# Refining a minibinder against a response regulator receiver domain

The target is a response regulator receiver domain-containing protein from Paucidesulfovibrio.

Target sequence: MNRNEIMILIVDRNPHVREFLGREFRSRGFGICAAGSAEAMRCRLASSTRPDLVILDPDLPPYGEDALLGELCSAHPDLPLVLHGHGVGDYSCPGPGVIELVEKSGRTDALGAAVDRALWRASRRTDAL

Starting binder sequence: FEEELRIAEFASILYFASDSPGIKAKRRREIEEVVRAAGSPELARRAEEFFEKYRRKAEAEAQ

The two are predicted to dock like this:
Amino acid sequence: MNRNEIMILIVDRNPHVREFLGREFRSRGFGICAAGSAEAMRCRLASSTRPDLVILDPDLPPYGEDALLGELCSAHPDLPLVLHGHGVGDYSCPGPGVIELVEKSGRTDALGAAVDRALWRASRRTDAL
Amino acid sequence: FEEELRIAEFASILYFASDSPGIKAKRRREIEEVVRAAGSPELARRAEEFFEKYRRKAEAEAQ
């Protein structure tokens, strides 16, 4: 799998988180785009260069966390998601899509591993979604 | 060394991104642990620079 062909969308309300994670994953060979709001995320997902994976902090005001996740899973069921936030261990996937759950911390090794797992799991699905 | 610096930087970002005292305490402990384990005065200074950088950014954004 060539990481150069993989685009990750980083969705987080905090610009410094977006900037840091962008540098981190670009250094690992990924293409990176970012969104700081649900509207910016929707615009990016509607573009002709749709991302291959989304890293999402579901704490994205003004929307409730459940509503945003439900929208993503309904509108983009074949798009793997990595939830990256505080207390995300309580989330469950609302549909058949690929979701990985990662608790925010200063260490990004778990986030990196979850991204790799999500991409691998998405590539193993037999359905053309 | 470089990995420890990245941890200190991201923990500083997350520290100032949260209003939760419990989350802030966890981020501060992460910084302290990585600085202590490294035993490097240079890493300690650079970790302090990151924390101060993001403190100033958070203060400017609050004004």
């Amino acid at each position: 799998m060539n990481r150069n062909e993989i685009m990750i969308l980083i969705v987080d309300r905090n610009p410094h988180v977006r900037e840091f994670l962008g540098r981190e994953f670009r250094s690992r060979g990924f293409g990176i785009c970012a969104a700081g709001s649900a509207e910016a995320m929707r615009c990016r997902l509607a573009s002709s260069t749709r991302p291959d994976l989304v890293i999402l902090d579901p704490d994205l005001p003004p929307y409730g966390e459940d509503a945003l996740l439900g929208e993503l899973c309904s509108a983009h069921p074949d798009l793997p998601l990595v939830l990256h936030g505080h207390g995300v261990g309580d989330y469950s996937c609302p549909g058949p899509g690929v979701i990985e759950l990662v608790e925010k911390s200063g260490r990004t090794d778990a986030l990196g591993a979850a991204v790799d797992r999500a991409l691998w799991r998405a590539s193993r699905r037999t359905d053309a979604l | 060394f470089e990995e420890e610096l990245r941890i200190a930087e991201f923990a500083s970002i997350l520290y100032f991104a949260s209003d939760s005292p419990g989350i802030k305490a966890k981020r501060r402990r992460e910084i302290e642990e990585v600085v202590r384990a490294a035993g490097s005065p240079e890493l300690a200074r650079r970790a302090e620079e990151f924390f101060e950088k993001y403190r100033r950014k958070a203060e400017a954004e609050a004004q």

All structures and outcomes described here come from a model's predictions, and none has been measured in an experiment.

## Step 1: E9Y and A17G

Both substitutions fall in the binder's first helix, where Glu9 lies against target Phe20 and forms a salt bridge with target Arg23, and Ala17 touches target Asn14.

The variant ranks far lower than the starting design, which remains the running best. The model cannot place it reliably, so its contacts are unknown. Tyrosine removes a paired charge and glycine tends to loosen helices, so either could be responsible.

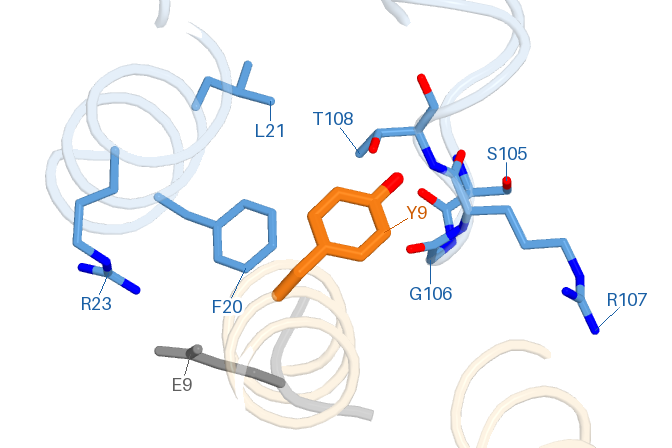
E9Y, overlaid on the earlier pose, with the old side chain gray, the new one orange and target residues, including Phe20 and Arg23, blue. Each close-up shows one of several predicted models, with close polar atoms joined by dashes; the description keeps to bonds found in a majority of the models.

## Step 2: E33D and K57Y

Binder Glu33, in the second helix, has no lasting contact with the target, while Lys57, in the third, rests against target His16.

The ranking is essentially unchanged, and neither substitution is kept. Asp33 makes no stable contact either, and Tyr57 still meets His16, suggesting that a ring can stand in for lysine's hydrocarbon stem.

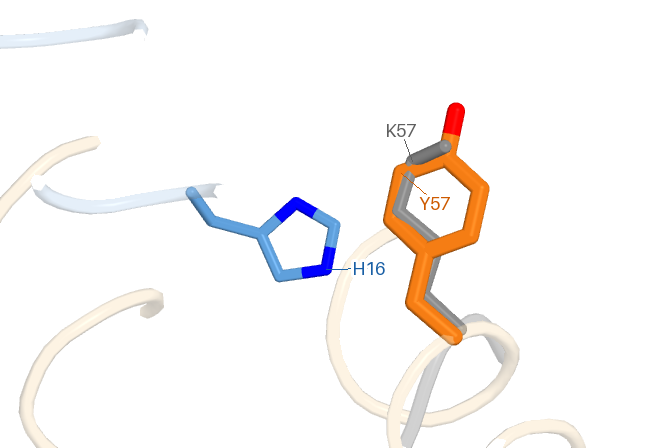
K57Y beside target His16.

## Step 3: R27F and F50L

Arg27, in the binder's second helix, only grazes target His86, Lys104, Ser105 and Gly106. Phe50, in its third helix, has no consistent target partner.

Together the substitutions are predicted to stabilize the complex greatly, and the variant becomes the running best. Phe27 settles against His86, Lys104 and Ser105, while Leu50 stays off the interface. Binder Lys26 gains a salt bridge to target Glu103 and a hydrogen bond to the Lys104 backbone, and binder Glu30 gains a hydrogen bond to Ser105. A closer fit along this target loop may explain the gain, although Leu50 could also contribute from within the binder.

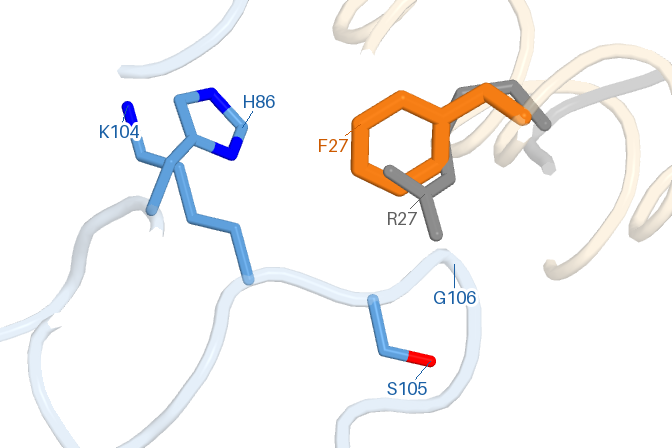
R27F among target His86, Lys104, Ser105 and Gly106.

## Step 4: Y54P and E61R

Tyr54 and Glu61, in the binder's third helix, both touch target His16, and Glu61 also hydrogen-bonds to it.

By the model, this variant is much less likely to bind, and it is dropped. Neither new residue holds on to the target, and binder Lys57 loses His16 as well. Proline may distort the helix, and arginine cannot accept a hydrogen bond as glutamate does.

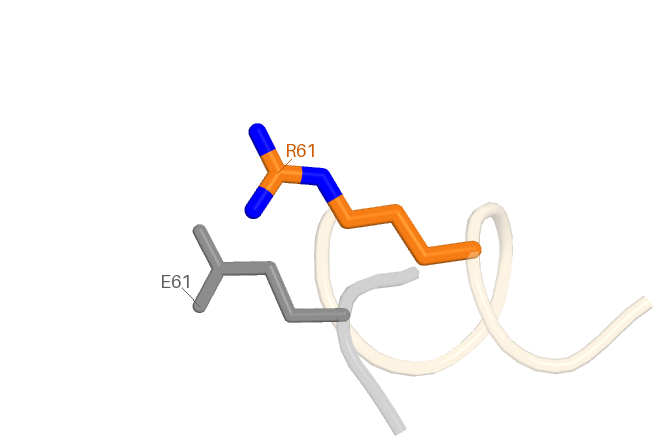
E61R, with the old binder overlaid on the new pose and no target residue near enough to draw.

## Step 5: E3P and I7N

Near the binder's amino terminus, Glu3 makes no regular target contact, and Ile7 lies against target Gly106 and Arg107.

The pair is computed to be favorable, and both substitutions join the running best. Pro3 stays off the interface, Asn7 keeps isoleucine's partners, and binder Glu30 loses its contact and hydrogen bond with target Ser105. These contacts do not explain the gain. Proline is generally easier to accommodate in a helix's first turn than in its middle, which may matter here.

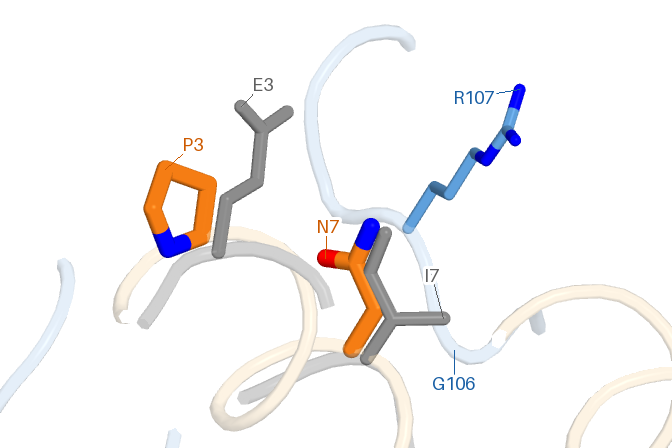
I7N and E3P, with target Gly106 and Arg107.

## Step 6: F27I and K57R

Binder Phe27 sits against target His86, Lys104 and Ser105, and binder Lys57 against target His16.

This variant ranks lower, so the running best stands. Ile27 only brushes His86. Arg57 hydrogen-bonds to His16 and binder Glu30 touches Ser105 again, but binder Tyr54 loses His16 and binder Lys26 loses its bond to the Lys104 backbone. The cost could come from either site, since branched isoleucine may fit poorly and arginine may displace Tyr54.

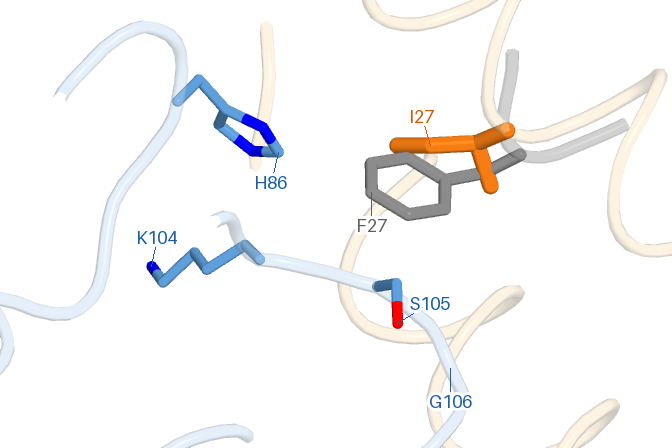
F27I with target His86, Lys104, Ser105 and Gly106.

## Step 7: N7I and K57L

Binder Asn7, which touches target Gly106 and Arg107, reverts to isoleucine, and binder Lys57, next to target His16, becomes leucine.

The computed effect is about neutral, and neither is carried forward. Both new residues keep the old partners, and binder Glu30 regains its hydrogen bond to target Ser105. Position 57 apparently needs no positive charge to sit beside His16.

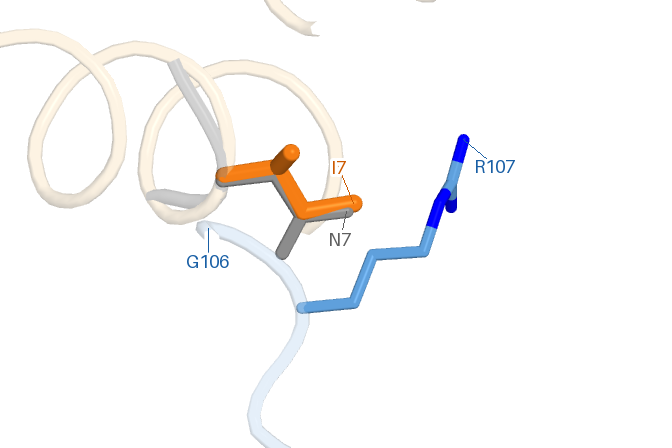
N7I next to target Gly106 and Arg107.

## Step 8: R6L and F10M

In the binder's first helix, Arg6 touches target Phe20 and forms a salt bridge with target Glu24. Binder Phe10 nestles among target Val17, Phe20, Leu21, His84, Gly106 and Thr108.

The variant ranks about level with the running best, which stays in place. Leu6 touches Phe20 and Glu24 without a salt bridge, and Met10 reaches only Phe20, Leu21 and Gly106. Flexible, nonpolar methionine may cover enough of this hydrophobic patch, or one substitution may offset the other.

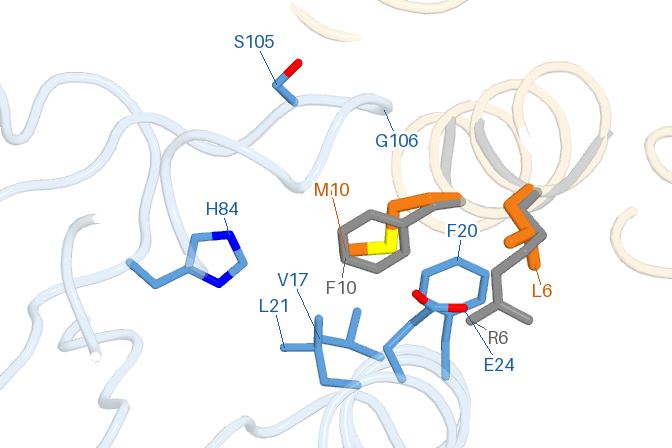
F10M and R6L, with target residues including Val17, Phe20, Leu21 and Glu24.

## Step 9: N7Q and I13S

Binder Asn7 meets target Gly106 and Arg107, and Ile13, further along the same binder helix, presses against target His16, Val17 and Phe20.

The model predicts a strongly destabilized complex, and the pair is discarded. Gln7 preserves asparagine's contacts, but Ser13 scarcely reaches His16 and Val17 and loses Phe20. The likelier cause is that small, polar serine leaves a nonpolar surface uncovered, though it is not tested alone.

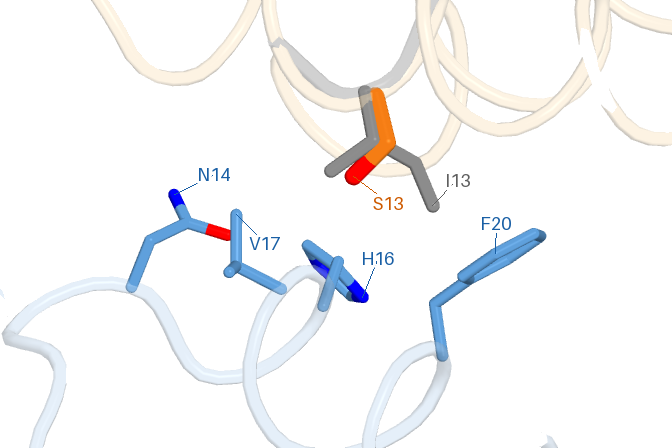
I13S facing target Asn14, His16, Val17 and Phe20.

## Step 10: A17S and E30R

Binder Ala17 touches target Asn14, and binder Glu30 accepts a hydrogen bond from the backbone of target Gly106.

This combination is computed to be highly unfavorable and is not kept. Ser17 only skims Asn14, and Arg30 lies against the like charge of target Arg107. Binder Asn7 loses Gly106 and Arg107, and binder Leu14 loses target Ser105. Repulsion and the missing backbone bond plausibly loosen the binder from this loop.

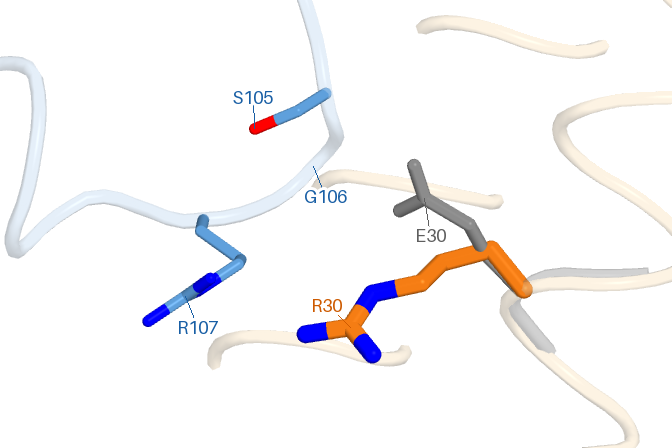
E30R near target Ser105, Gly106 and Arg107.

## Step 11: N7I and F27Q

Binder Asn7 borders target Gly106 and Arg107, while binder Phe27 covers target His86, Lys104 and Ser105.

By the model, binding is about as likely as before, so the running best is retained. Ile7 keeps the same partners, but Gln27 makes only glancing contact, and binder Lys26 loses its salt bridge to target Glu103. Binder Phe10 and Glu30 both gain contact with Ser105, Glu30 with a hydrogen bond, which may compensate. A ring at position 27 appears dispensable.

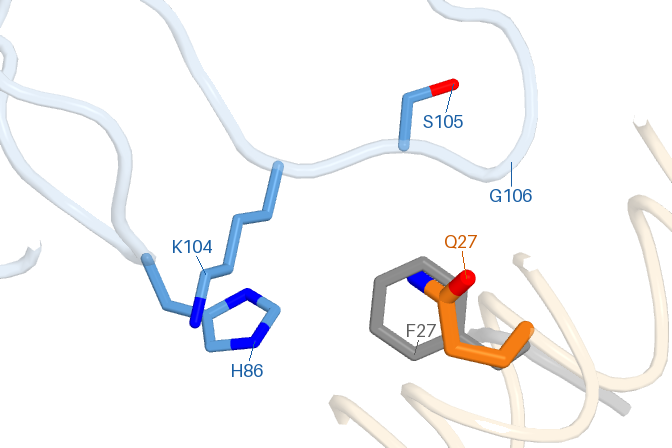
F27Q with target His86, Lys104, Ser105 and Gly106.

## Step 12: E9Q and Y54M

Binder Glu9 touches target Phe20 and pairs with target Arg23, and binder Tyr54 leans on target His16.

The ranking hardly moves, and the running best is unchanged. Gln9 keeps Phe20 without the salt bridge, and Met54 keeps His16. Binder Lys57 loses His16, while binder Glu30 gains a hydrogen bond to target Ser105. This suggests that losing the charge at position 9 does not by itself explain step 1.

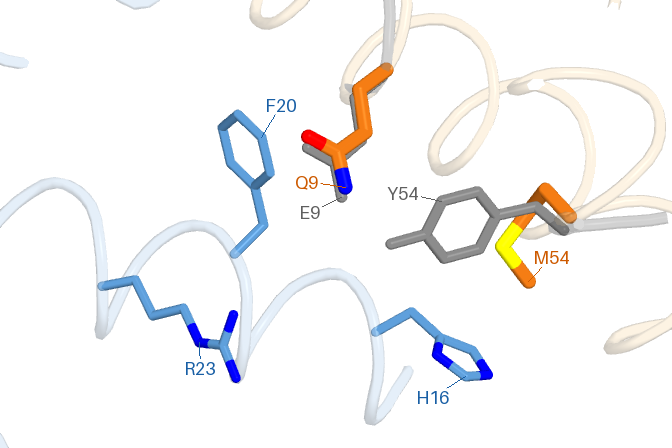
E9Q and Y54M, with target His16, Phe20 and Arg23.

## Step 13: F27W and E30S

In the binder's second helix, Phe27 contacts target His86, Lys104 and Ser105, and Glu30 bonds to the backbone of target Gly106.

The result ranks far lower and is set aside. Trp27 retains phenylalanine's partners, whereas Ser30 has no lasting contact. Serine is probably too short to reach the Gly106 backbone, although tryptophan's bulk may carry its own cost.

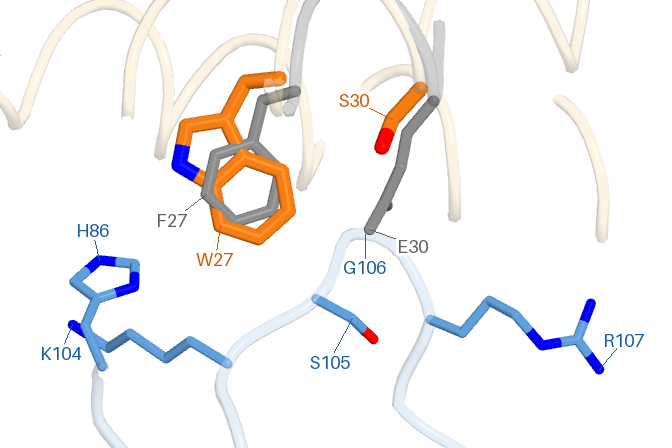
F27W and E30S, with target His86 and the loop from Lys104 to Arg107.

## Step 14: F27L and Y54F

Leucine replaces binder Phe27 beside target His86, Lys104 and Ser105, and binder Tyr54, against target His16, gives up its hydroxyl.

Predicted stability is about the same, and neither substitution is adopted. Phe54 still meets His16, so the hydroxyl seems unnecessary. Leu27 only grazes His86, binder Lys26 loses its bond to the Lys104 backbone, and binder Glu30 gains contact with Ser105. The same shifts occur in step 6, so they are unlikely to account fully for the decline there.

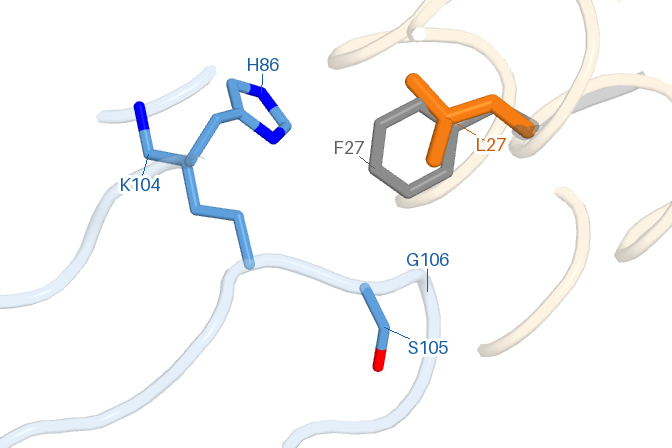
F27L with target His86, Lys104, Ser105 and Gly106.

## Step 15: N7I and A17F

On the binder's first helix, Asn7 touches target Gly106 and Arg107, and Ala17 touches target Asn14.

The model finds this variant less likely to bind, and it is left behind. Ile7 keeps its partners, and binder Glu30 again bonds to target Ser105. Phe17 reaches both Asn14 and target His16, but binder Ile13 loses target Val17. Since N7I is tolerated in steps 7 and 11, the large ring is the likelier cause, perhaps by nudging Ile13 out of place.

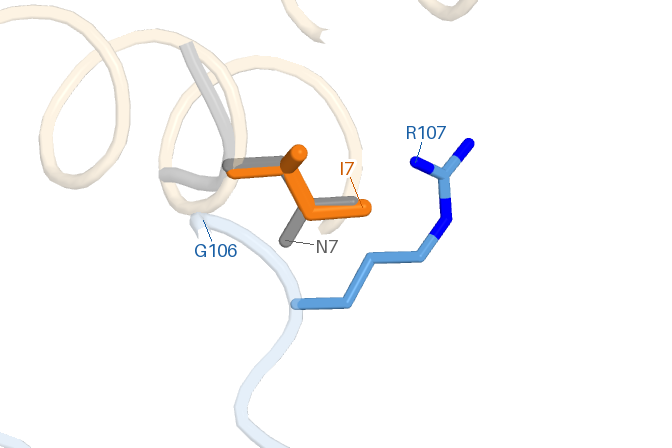
N7I alongside target Gly106 and Arg107.

## Step 16: N7I and F51W

The same change at binder Asn7, beside target Gly106 and Arg107, now accompanies one at Phe51, a third-helix binder residue with no persistent target contact.

The pair is computed to be roughly neutral, leaving the running best as it is. Ile7 holds the same contacts, Trp51 stays off the interface, and binder Glu30 regains its bond to target Ser105. With isoleucine and asparagine looking interchangeable at position 7, Pro3 may lie behind the gain in step 5, though no variant isolates it.

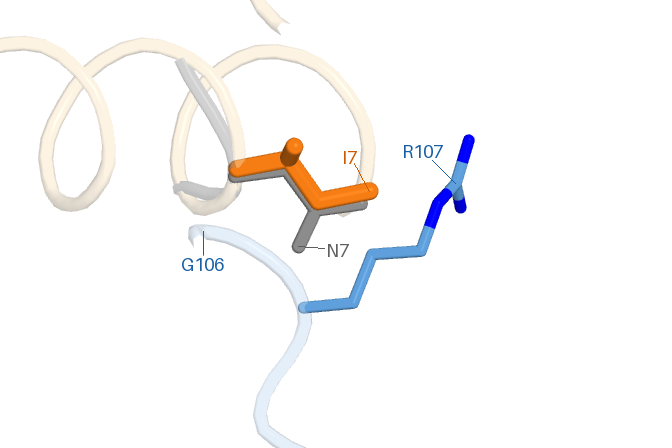
N7I with target Gly106 and Arg107.

## Step 17: A17N and E30R

Binder Ala17 rests against target Asn14, and binder Glu30 hydrogen-bonds to the backbone of target Gly106.

These substitutions are predicted to destabilize the complex severely and are rejected. Asn17 adds a hydrogen bond to Asn14, but Arg30 again sits against target Arg107, binder Asn7 loses Gly106, and binder Leu14 loses target Ser105. The resemblance to step 10 points toward the charge reversal, although both variants also replace Ala17.

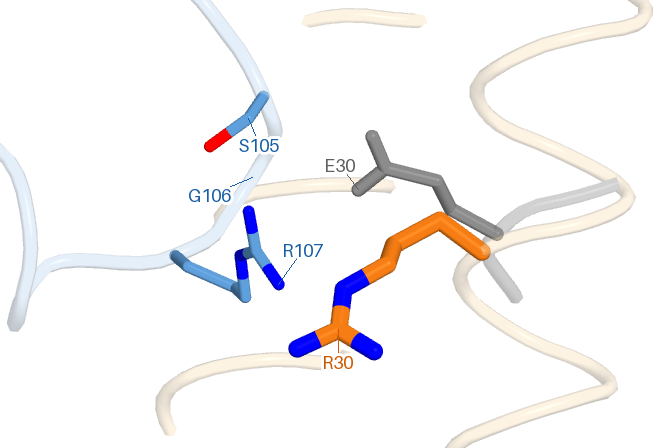
E30R beside target Ser105, Gly106 and Arg107.

## What this target wants from a binder

The best design overall emerges from step 5. It carries E3P, I7N, R27F and F50L, ranks far higher than the start and has a confidently predicted interface.

Final binder sequence: FEPELRNAEFASILYFASDSPGIKAKFRREIEEVVRAAGSPELARRAEELFEKYRRKAEAEAQ

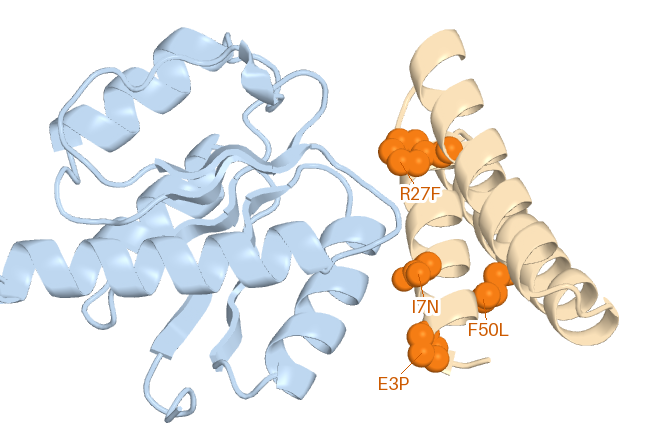
The final complex, with the target pale blue, the binder pale orange and side chains that differ from the start as orange spheres.

The predictions favor nonpolar side chains at binder positions 10 and 13, covering the target helix around Val17 and Phe20. Methionine is tolerated at 10 alongside R6L, whereas serine at 13 accompanies a large loss. Alanine is the safest choice at binder position 17: every variant replacing it ranks lower, though always with a second substitution.

Along the target stretch from Glu103 to Arg107, the predictions favor binder Glu30 as an acceptor for the Gly106 backbone. Binder Phe27 fits closely there and arrives with Leu50 in the largest gain, but variants with leucine or glutamine at 27 rank similarly.

Binder positions 54, 57 and 61 surround target His16. The first two accept several sizeable side chains, and Glu61 supplies a hydrogen bond. The salt bridges from binder positions 6 and 9 appear replaceable.

The predictions argue against a positive or very short residue at binder position 30, a small polar residue at 13, and proline or glycine well inside a contacting helix. They favor preserving nonpolar cover and the bond to the target's loop backbone over simply adding contacts.